Researcher: The target is a MarR family winged helix-turn-helix transcriptional regulator from Pseudomonadota.

Target sequence: MASRKLSAIYDAALAPAGLTLAQYALMRAVKSNQPVSLTDLGRELELERSTVGRNVKVLERLGALALTRGSEDQREAVVMLTESGTTMLEAALPLWQGCQATIRNQLGTGLDETIQALMNVV

Starting nanobody, numbered sequentially along the chain: QVQLVESGGGLVQAGGSLRLSCAASGLTFSRSNLGWFRQAPGKEREFVAAIFVIGVAIYADSVKGRFTISRDNSKNTQYLQMNSLKPEDTAVYYCAARDLAYDLGFGEYHYWGQGTQVTVSS

Folding the sequences together gives this model.
Amino acid sequence: MASRKLSAIYDAALAPAGLTLAQYALMRAVKSNQPVSLTDLGRELELERSTVGRNVKVLERLGALALTRGSEDQREAVVMLTESGTTMLEAALPLWQGCQATIRNQLGTGLDETIQALMNVV
Amino acid sequence: QVQLVESGGGLVQAGGSLRLSCAASGLTFSRSNLGWFRQAPGKEREFVAAIFVIGVAIYADSVKGRFTISRDNSKNTQYLQMNSLKPEDTAVYYCAARDLAYDLGFGEYHYWGQGTQVTVSS
């Protein structure tokens, strides 16, 4: 209940930049770890590799992420932000920060740790 | 009730230019994320360009530097300026919109035009 409600609030706040909360979180993880394999990204986000793969494919189709396949040296496919993806992520940051501030004002500072824990589950 | 109508497609020689237009009725572009997609015969529909409510535009790598998306909110119309056209740009081009007051997450566009054919001859 609370997790879905918080996700919906963040999704609405991020939508003007073309992102859901899940997409924003994935792109932040890519920015922090790129070039990063789908396996490592799943570990970072605590998501199954298949879930990460589907989300990455959506963002690749939007032009926000690039996937490079392993070569004859057998490297696993790795993910990086494109220039467009970097632009989207940077434009989304103030929207995310504003949403954070609004929620903290409505819920009070005593709940900040609870909000952070719920956000990490997403 | 919602209609998106594309115009400006046609036949053009390689190196030439076209400007596609998409006018909307039944929804307001100023609060919508807007986009263009294309589909060549035998291929999946692919992303071309998007412009978001916050004014940020993004492009597929294959069209960066050649295509420009824009909108005129006073006319409820979006545009795709296509320069330096190549035969591989040949496709049906679709106008797409996501009304932020109505459409829920996942980055998918809810409303689509009928498509306009662009053919680039060598």
């Amino acid at each position: 209940m609370a997790s879905r409600k918080l996700s919906a609030i963040y999704d609405a706040a991020l939508a003007p930049a073309g992102l859901t909360l899940a997409q924003y979180a994935l792109m932040r993880a890519v920015k922090s770890n790129q070039p990063v394999s789908l396996t490592d990204l799943g570990r970072e986000l605590e998501l199954e590799r298949s879930t990460v793969g589907r989300n990455v494919k959506v963002l690749e189709r939007l032009g926000a992420l690039a996937l490079t396949r392993g070569s004859e040296d057998q490297r696993e496919a790795v993910v990086m932000l494109t220039e467009s993806g970097t632009t989207m992520l940077e434009a989304a940051l103030p929207l995310w920060q504003g949403c954070q501030a609004t929620i903290r004002n409505q819920l009070g500072t005593g709940l900040d740790e609870t909000i952070q824990a719920l956000m990490n589950v997403v | 009730q919602v209609q998106l109508v594309e115009s400006g497609g046609g036949l053009v020689q390689a190196g030439g230019s076209l400007r596609l237009s998409c006018a909307a009725s039944g929804l307001t572009f100023s609060r919508s994320n807007l986009g263009w997609f294309r589909q060549a015969p035998g291929k999946e529909r692919e992303f071309v360009a998007a412009i978001f409510v916050i004014g940020v535009a993004i492009y597929a790598d294959s069209v960066k530097g050649r295509f420009t998306i824009s909108r005129d909110n006073s006319k409820n119309t979006q545009y795709l300026q296509m320069n330096s056209l190549k035969p591989e740009d040949t496709a049906v081009y679709y106008c797409a919109a996501r009304d932020l007051a109505y459409d829920l997450g996942f980055g998918e566009y809810h409303y689509w035009g009928q498509g306009t054919q662009v053919t680039v001859s060598s």

Modeller: All structures and outcomes here are computed rather than measured, with each effect inferred by comparing predicted interfaces.

Researcher: What does Leu100Phe do in the binder's CDR3?

Modeller: It is expected to hurt relative to the starting design, our reference. Leu100 rests against the target's Ala15 and Pro16, and with phenylalanine the complex can't be modelled reliably. A rigid ring may fit this small helical patch less well than leucine does.

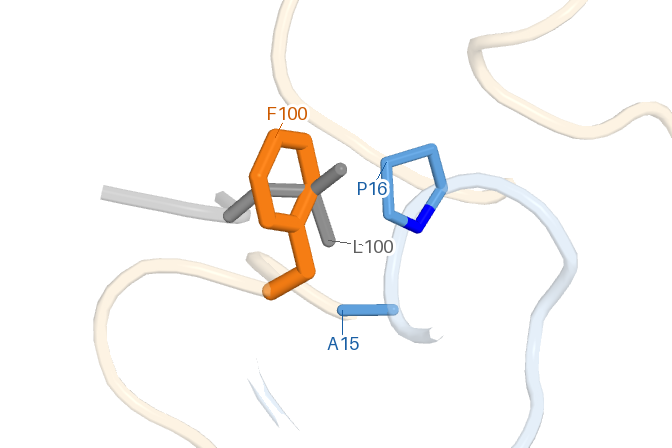
Leu100Phe beside the target's Ala15 and Pro16, with the old side chain in gray, the new one in orange and target residues in blue. In every panel, a dashed line is a polar contact in that particular model; the text goes by what most predictions agree on, which may be fewer bonds.

Researcher: And Phe52Trp, in CDR2?

Modeller: The predicted effect is strongly negative. Phe52 lies against the target's Ala17, Gly18 and Met88, whereas tryptophan leaves the binder's placement uncertain. Glycine has no side chain, so a flat ring can approach closely there, and the larger double ring probably disturbs that fit.

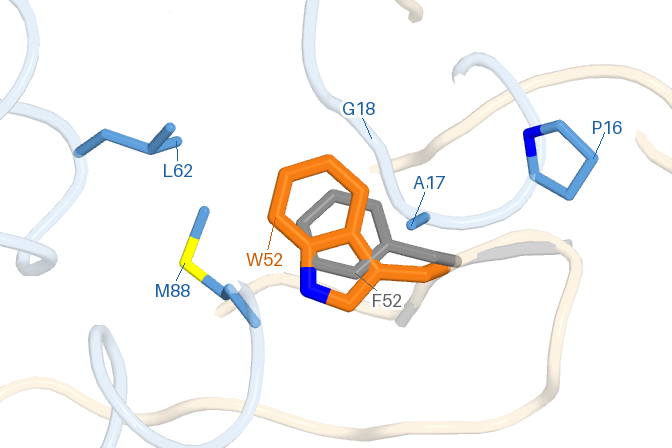
Phe52Trp with the target's Pro16, Ala17, Gly18, Leu62 and Met88.

Researcher: What about Val56Ile, in the same loop?

Modeller: That is a predicted gain, and it becomes the reference. Val56 only grazes the target's Thr87 and Ala91, while isoleucine settles against both and reaches Met88. One extra carbon seems to close a gap along this helix while keeping valine's branched, hydrophobic character.

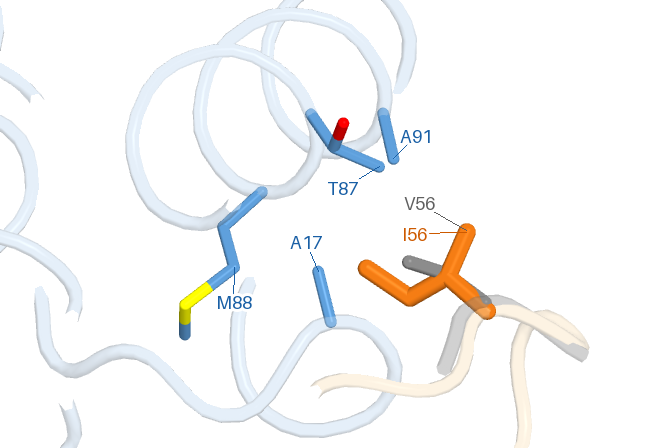
Val56Ile with the target's Ala17, Thr87, Met88 and Ala91.

Researcher: How does Leu104Arg in CDR3 compare?

Modeller: It is predicted to be harmless but brings no clear benefit, so the reference keeps leucine. Leu104 just brushes the target's Ala12, and arginine finds no lasting partner. The position probably faces mostly solvent, where a charge is easily accommodated.

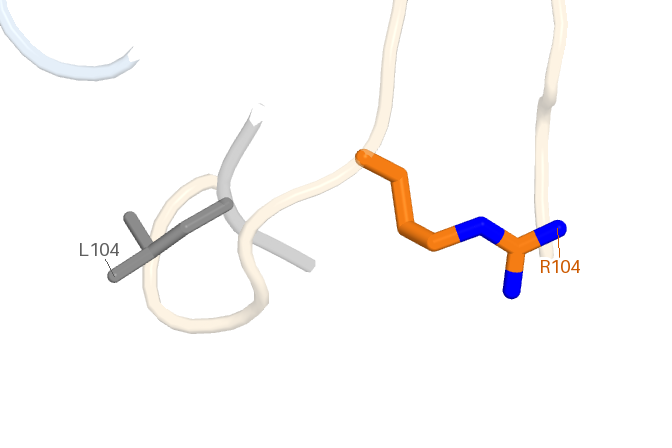
Leu104Arg, with the old binder laid onto the new pose and no target residue near enough to draw.

Researcher: What happens with Ile58Thr in CDR2?

Modeller: It is expected to help, and joins Ile56 in the reference. Ile58 touches the target's Ser84 and Met88. Threonine stays against Ser84, adds a hydrogen bond to it, and meets Thr87 instead of Met88. A small hydroxyl side chain plausibly suits these polar neighbours.

Elsewhere, the binder's Glu108 gains contact with the target's Val58 and a salt bridge to its Arg61. On the other hand, binder Asp61 comes near the like-charged target Glu83, and binder Ile54 and Ile56 lose touch with Ala17 and Met88, respectively. The hydrogen bond may therefore be only part of the explanation.

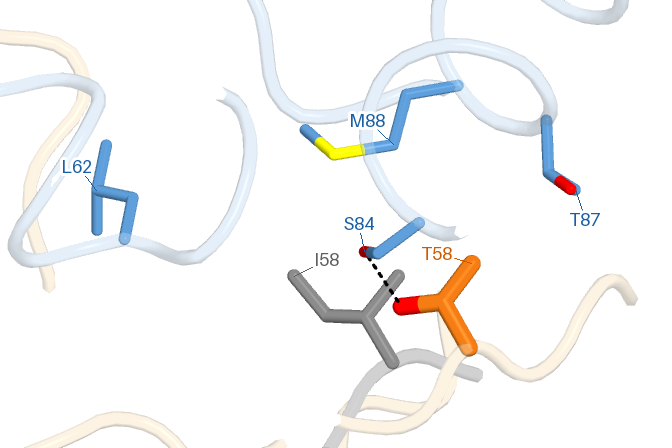
Ile58Thr with the target's Leu62, Ser84, Thr87 and Met88.

Researcher: What does the binder make of Leu100Gly?

Modeller: The prediction is a large loss. Glycine removes the side chain that covers the target's Ala15 and Pro16, and no dependable arrangement emerges. Lost hydrophobic contact and a floppier CDR3 could both contribute.

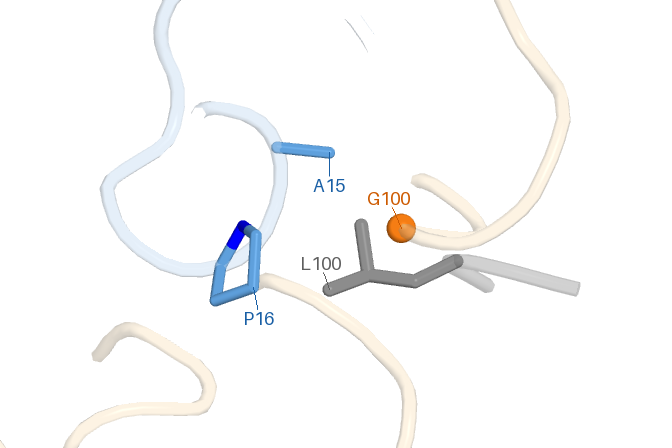
Leu100Gly with the target's Ala15 and Pro16.

Researcher: And the charge reversal Glu108Lys in CDR3?

Modeller: It is predicted to be very harmful. Glu108 lies against the target's Val58 and pairs with its Arg61, but the lysine variant can't be placed with confidence. Putting a positive charge beside that arginine would likely turn attraction into repulsion.

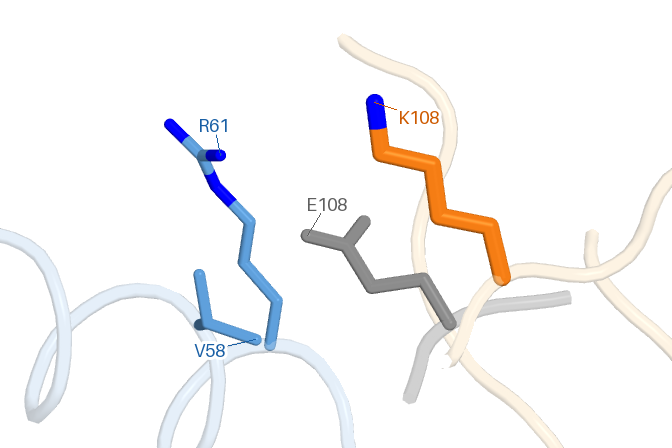
Glu108Lys with the target's Val58 and Arg61.

Researcher: What about its neighbour, Gly107Leu?

Modeller: That is expected to hurt badly. Gly107 skims the target's Gly18, Thr20, Gln23 and Leu62, and leucine makes fuller contact with all but Thr20. Yet binder Thr58 loses its hydrogen bond to Ser84 and trades Thr87 for Met88. Although Ile54 regains Ala17 and the like charges move apart, the added bulk appears to unsettle CDR2. More local contact need not mean a better interface.

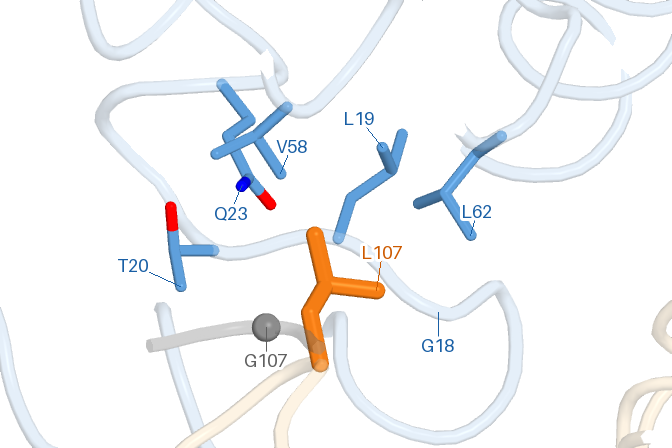
Gly107Leu with the target's Gly18, Leu19, Thr20, Gln23, Val58 and Leu62.

Researcher: How does Val53Tyr fare in CDR2?

Modeller: It gives a large predicted loss. Both side chains touch the target's Pro16, so the visible difference is next door. Binder Ile54 picks up Ala17 but loses its backbone hydrogen bond with Pro16 and its contact with Leu95. The bulky ring may push the loop out of the position that bond requires.

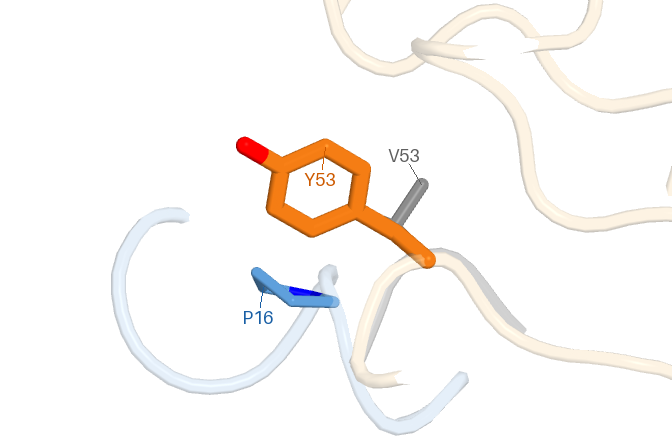
Val53Tyr with the target's Pro16.

Researcher: And Phe52Leu in that loop?

Modeller: The predicted effect is sharply negative. Phenylalanine's contacts with the target's Ala17, Gly18 and Met88 give way to an unreliable model. Since both a larger and a smaller hydrophobic residue do poorly, the site seems to need this ring's particular size and shape.

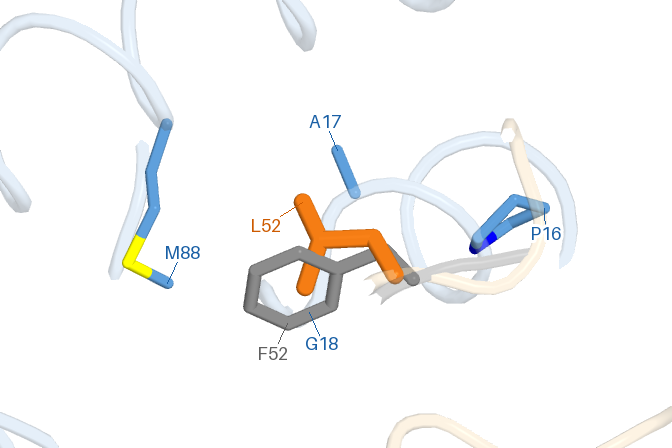
Phe52Leu with the target's Pro16, Ala17, Gly18 and Met88.

Researcher: What does Asn33Arg do in CDR1?

Modeller: It is expected to hurt considerably. Asn33 hydrogen-bonds to the backbone of the target's Ala15, and with arginine no convincing complex forms in the prediction. Arginine can donate hydrogen bonds too, but is probably too long to do so from here.

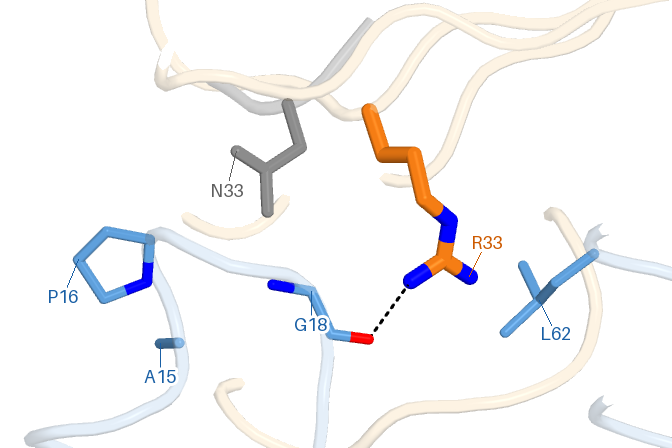
Asn33Arg with the target's Ala15, Pro16, Gly18 and Leu62.

Researcher: And Tyr109Trp, in CDR3?

Modeller: A substantial loss is predicted. Tyr109 leans on the target's Leu62, whereas tryptophan holds no consistent contact and the binder shifts. Its Ile54 gains Ala17, but framework Phe47 leaves Gly63, and Thr58 loses both Thr87 and the Ser84 hydrogen bond. The wider ring apparently can't take tyrosine's place without moving the rest.

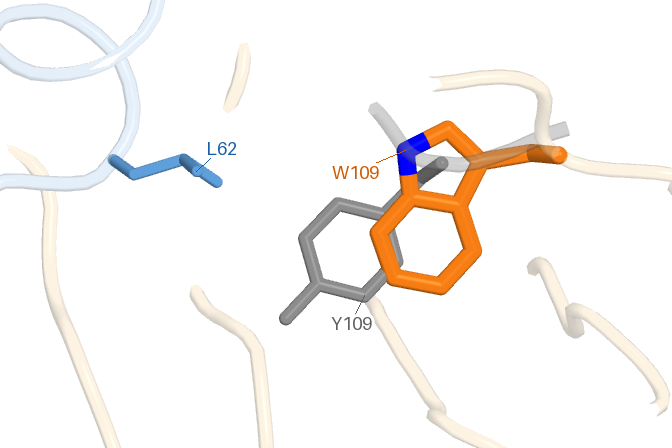
Tyr109Trp with the target's Leu62.

Researcher: What about Asn33Tyr in CDR1?

Modeller: It is predicted to be highly harmful. The binder's placement becomes uncertain, with nothing dependable replacing the bond to the target's Ala15. Together with the arginine variant, this suggests room for only a short polar side chain.

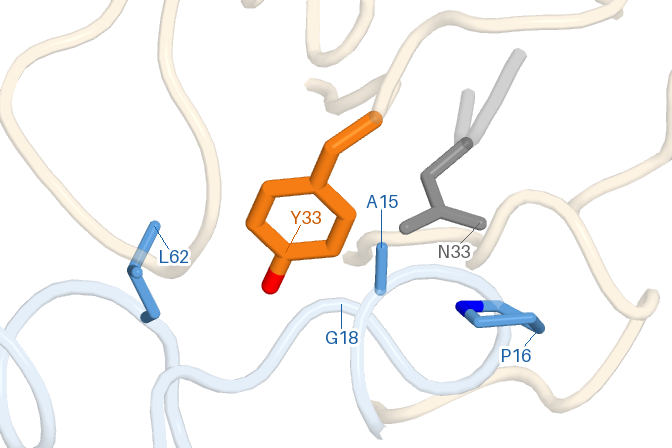
Asn33Tyr with the target's Ala15, Pro16, Gly18 and Leu62.

Researcher: How does the binder respond to Leu100Ile?

Modeller: The predicted effect is strongly negative. Isoleucine still touches the target's Ala15 and Pro16, but CDR2 rearranges. Ile54 trades Leu95 for Ala17, while Thr58 trades Thr87 for Met88 and loses its bond to Ser84. The local contacts don't explain this, though branching nearer the backbone might alter how the binder sits. Alongside phenylalanine and glycine, it points to a preference for leucine's shape.

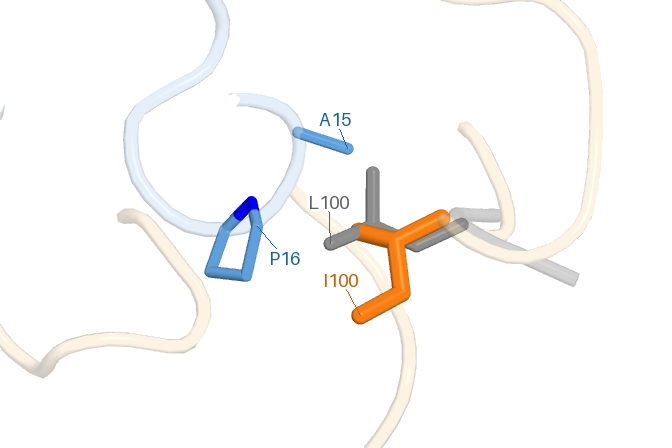
Leu100Ile with the target's Ala15 and Pro16.

Researcher: And Tyr59Arg, in CDR2?

Modeller: It is expected to help, and becomes the reference. Tyrosine and arginine both have only marginal contact with the target's Ser84, and the one other change is that binder Ile54 regains Ala17. These contacts don't clearly account for the gain.

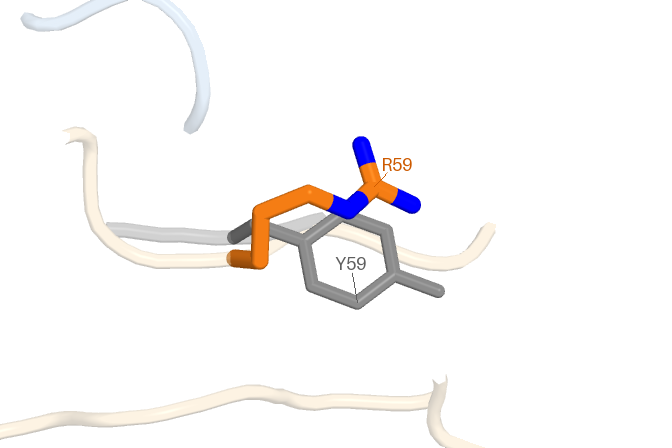
Tyr59Arg, with no target residue close enough to draw.

Researcher: Which design comes out best overall?

Modeller: The one combining Val56Ile, Ile58Thr and Tyr59Arg. It is a large predicted gain over the start, with a confidently modelled interface.

Final sequence: QVQLVESGGGLVQAGGSLRLSCAASGLTFSRSNLGWFRQAPGKEREFVAAIFVIGIATRADSVKGRFTISRDNSKNTQYLQMNSLKPEDTAVYYCAARDLAYDLGFGEYHYWGQGTQVTVSS

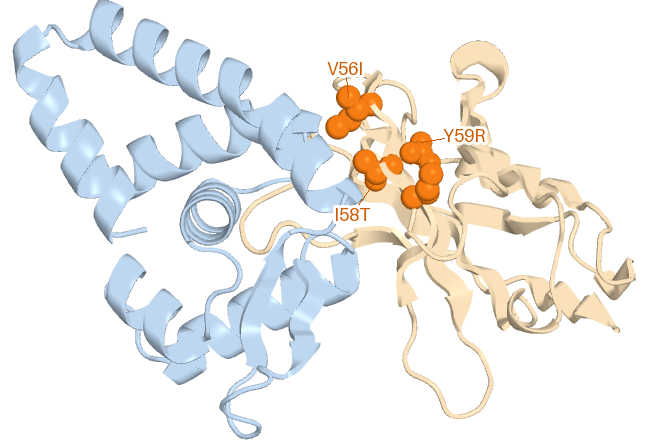
The final complex, with the target in pale blue, the binder in pale orange and the side chains that differ from the start as orange spheres.

Researcher: So what does this target want from a binder?

Modeller: The predictions favor a close fit around the target's Ala15 to Gly18. The binder supplies short, polar Asn33 for the Ala15 backbone, Phe52's single ring, Leu100's particular branching, and compact Val53, which along with Ile54 makes backbone hydrogen bonds with Pro16.

Along the target helix from Ser84 to Leu95, they favor hydrophobic Ile54 and Ile56 with a hydroxyl at binder position 58. Arginine is preferred to tyrosine at 59, for unclear reasons. In the final model, binder Lys64 also forms a salt bridge with the target's Glu83, though binder Asp61 remains near that same acid.

Around the target's Val58 and Leu62, the binder does best keeping Gly107, Glu108 and Tyr109, with Phe47 also contributing contact. Glutamate is favored over lysine at 108, although its salt bridge is absent from the final model.

The predictions argue against added bulk at binder positions 33, 52, 53, 107 and 109, and against assuming that similar hydrophobic residues are interchangeable at 52 and 100. The expected gains come from modest adjustments in CDR2 that leave those close fits intact.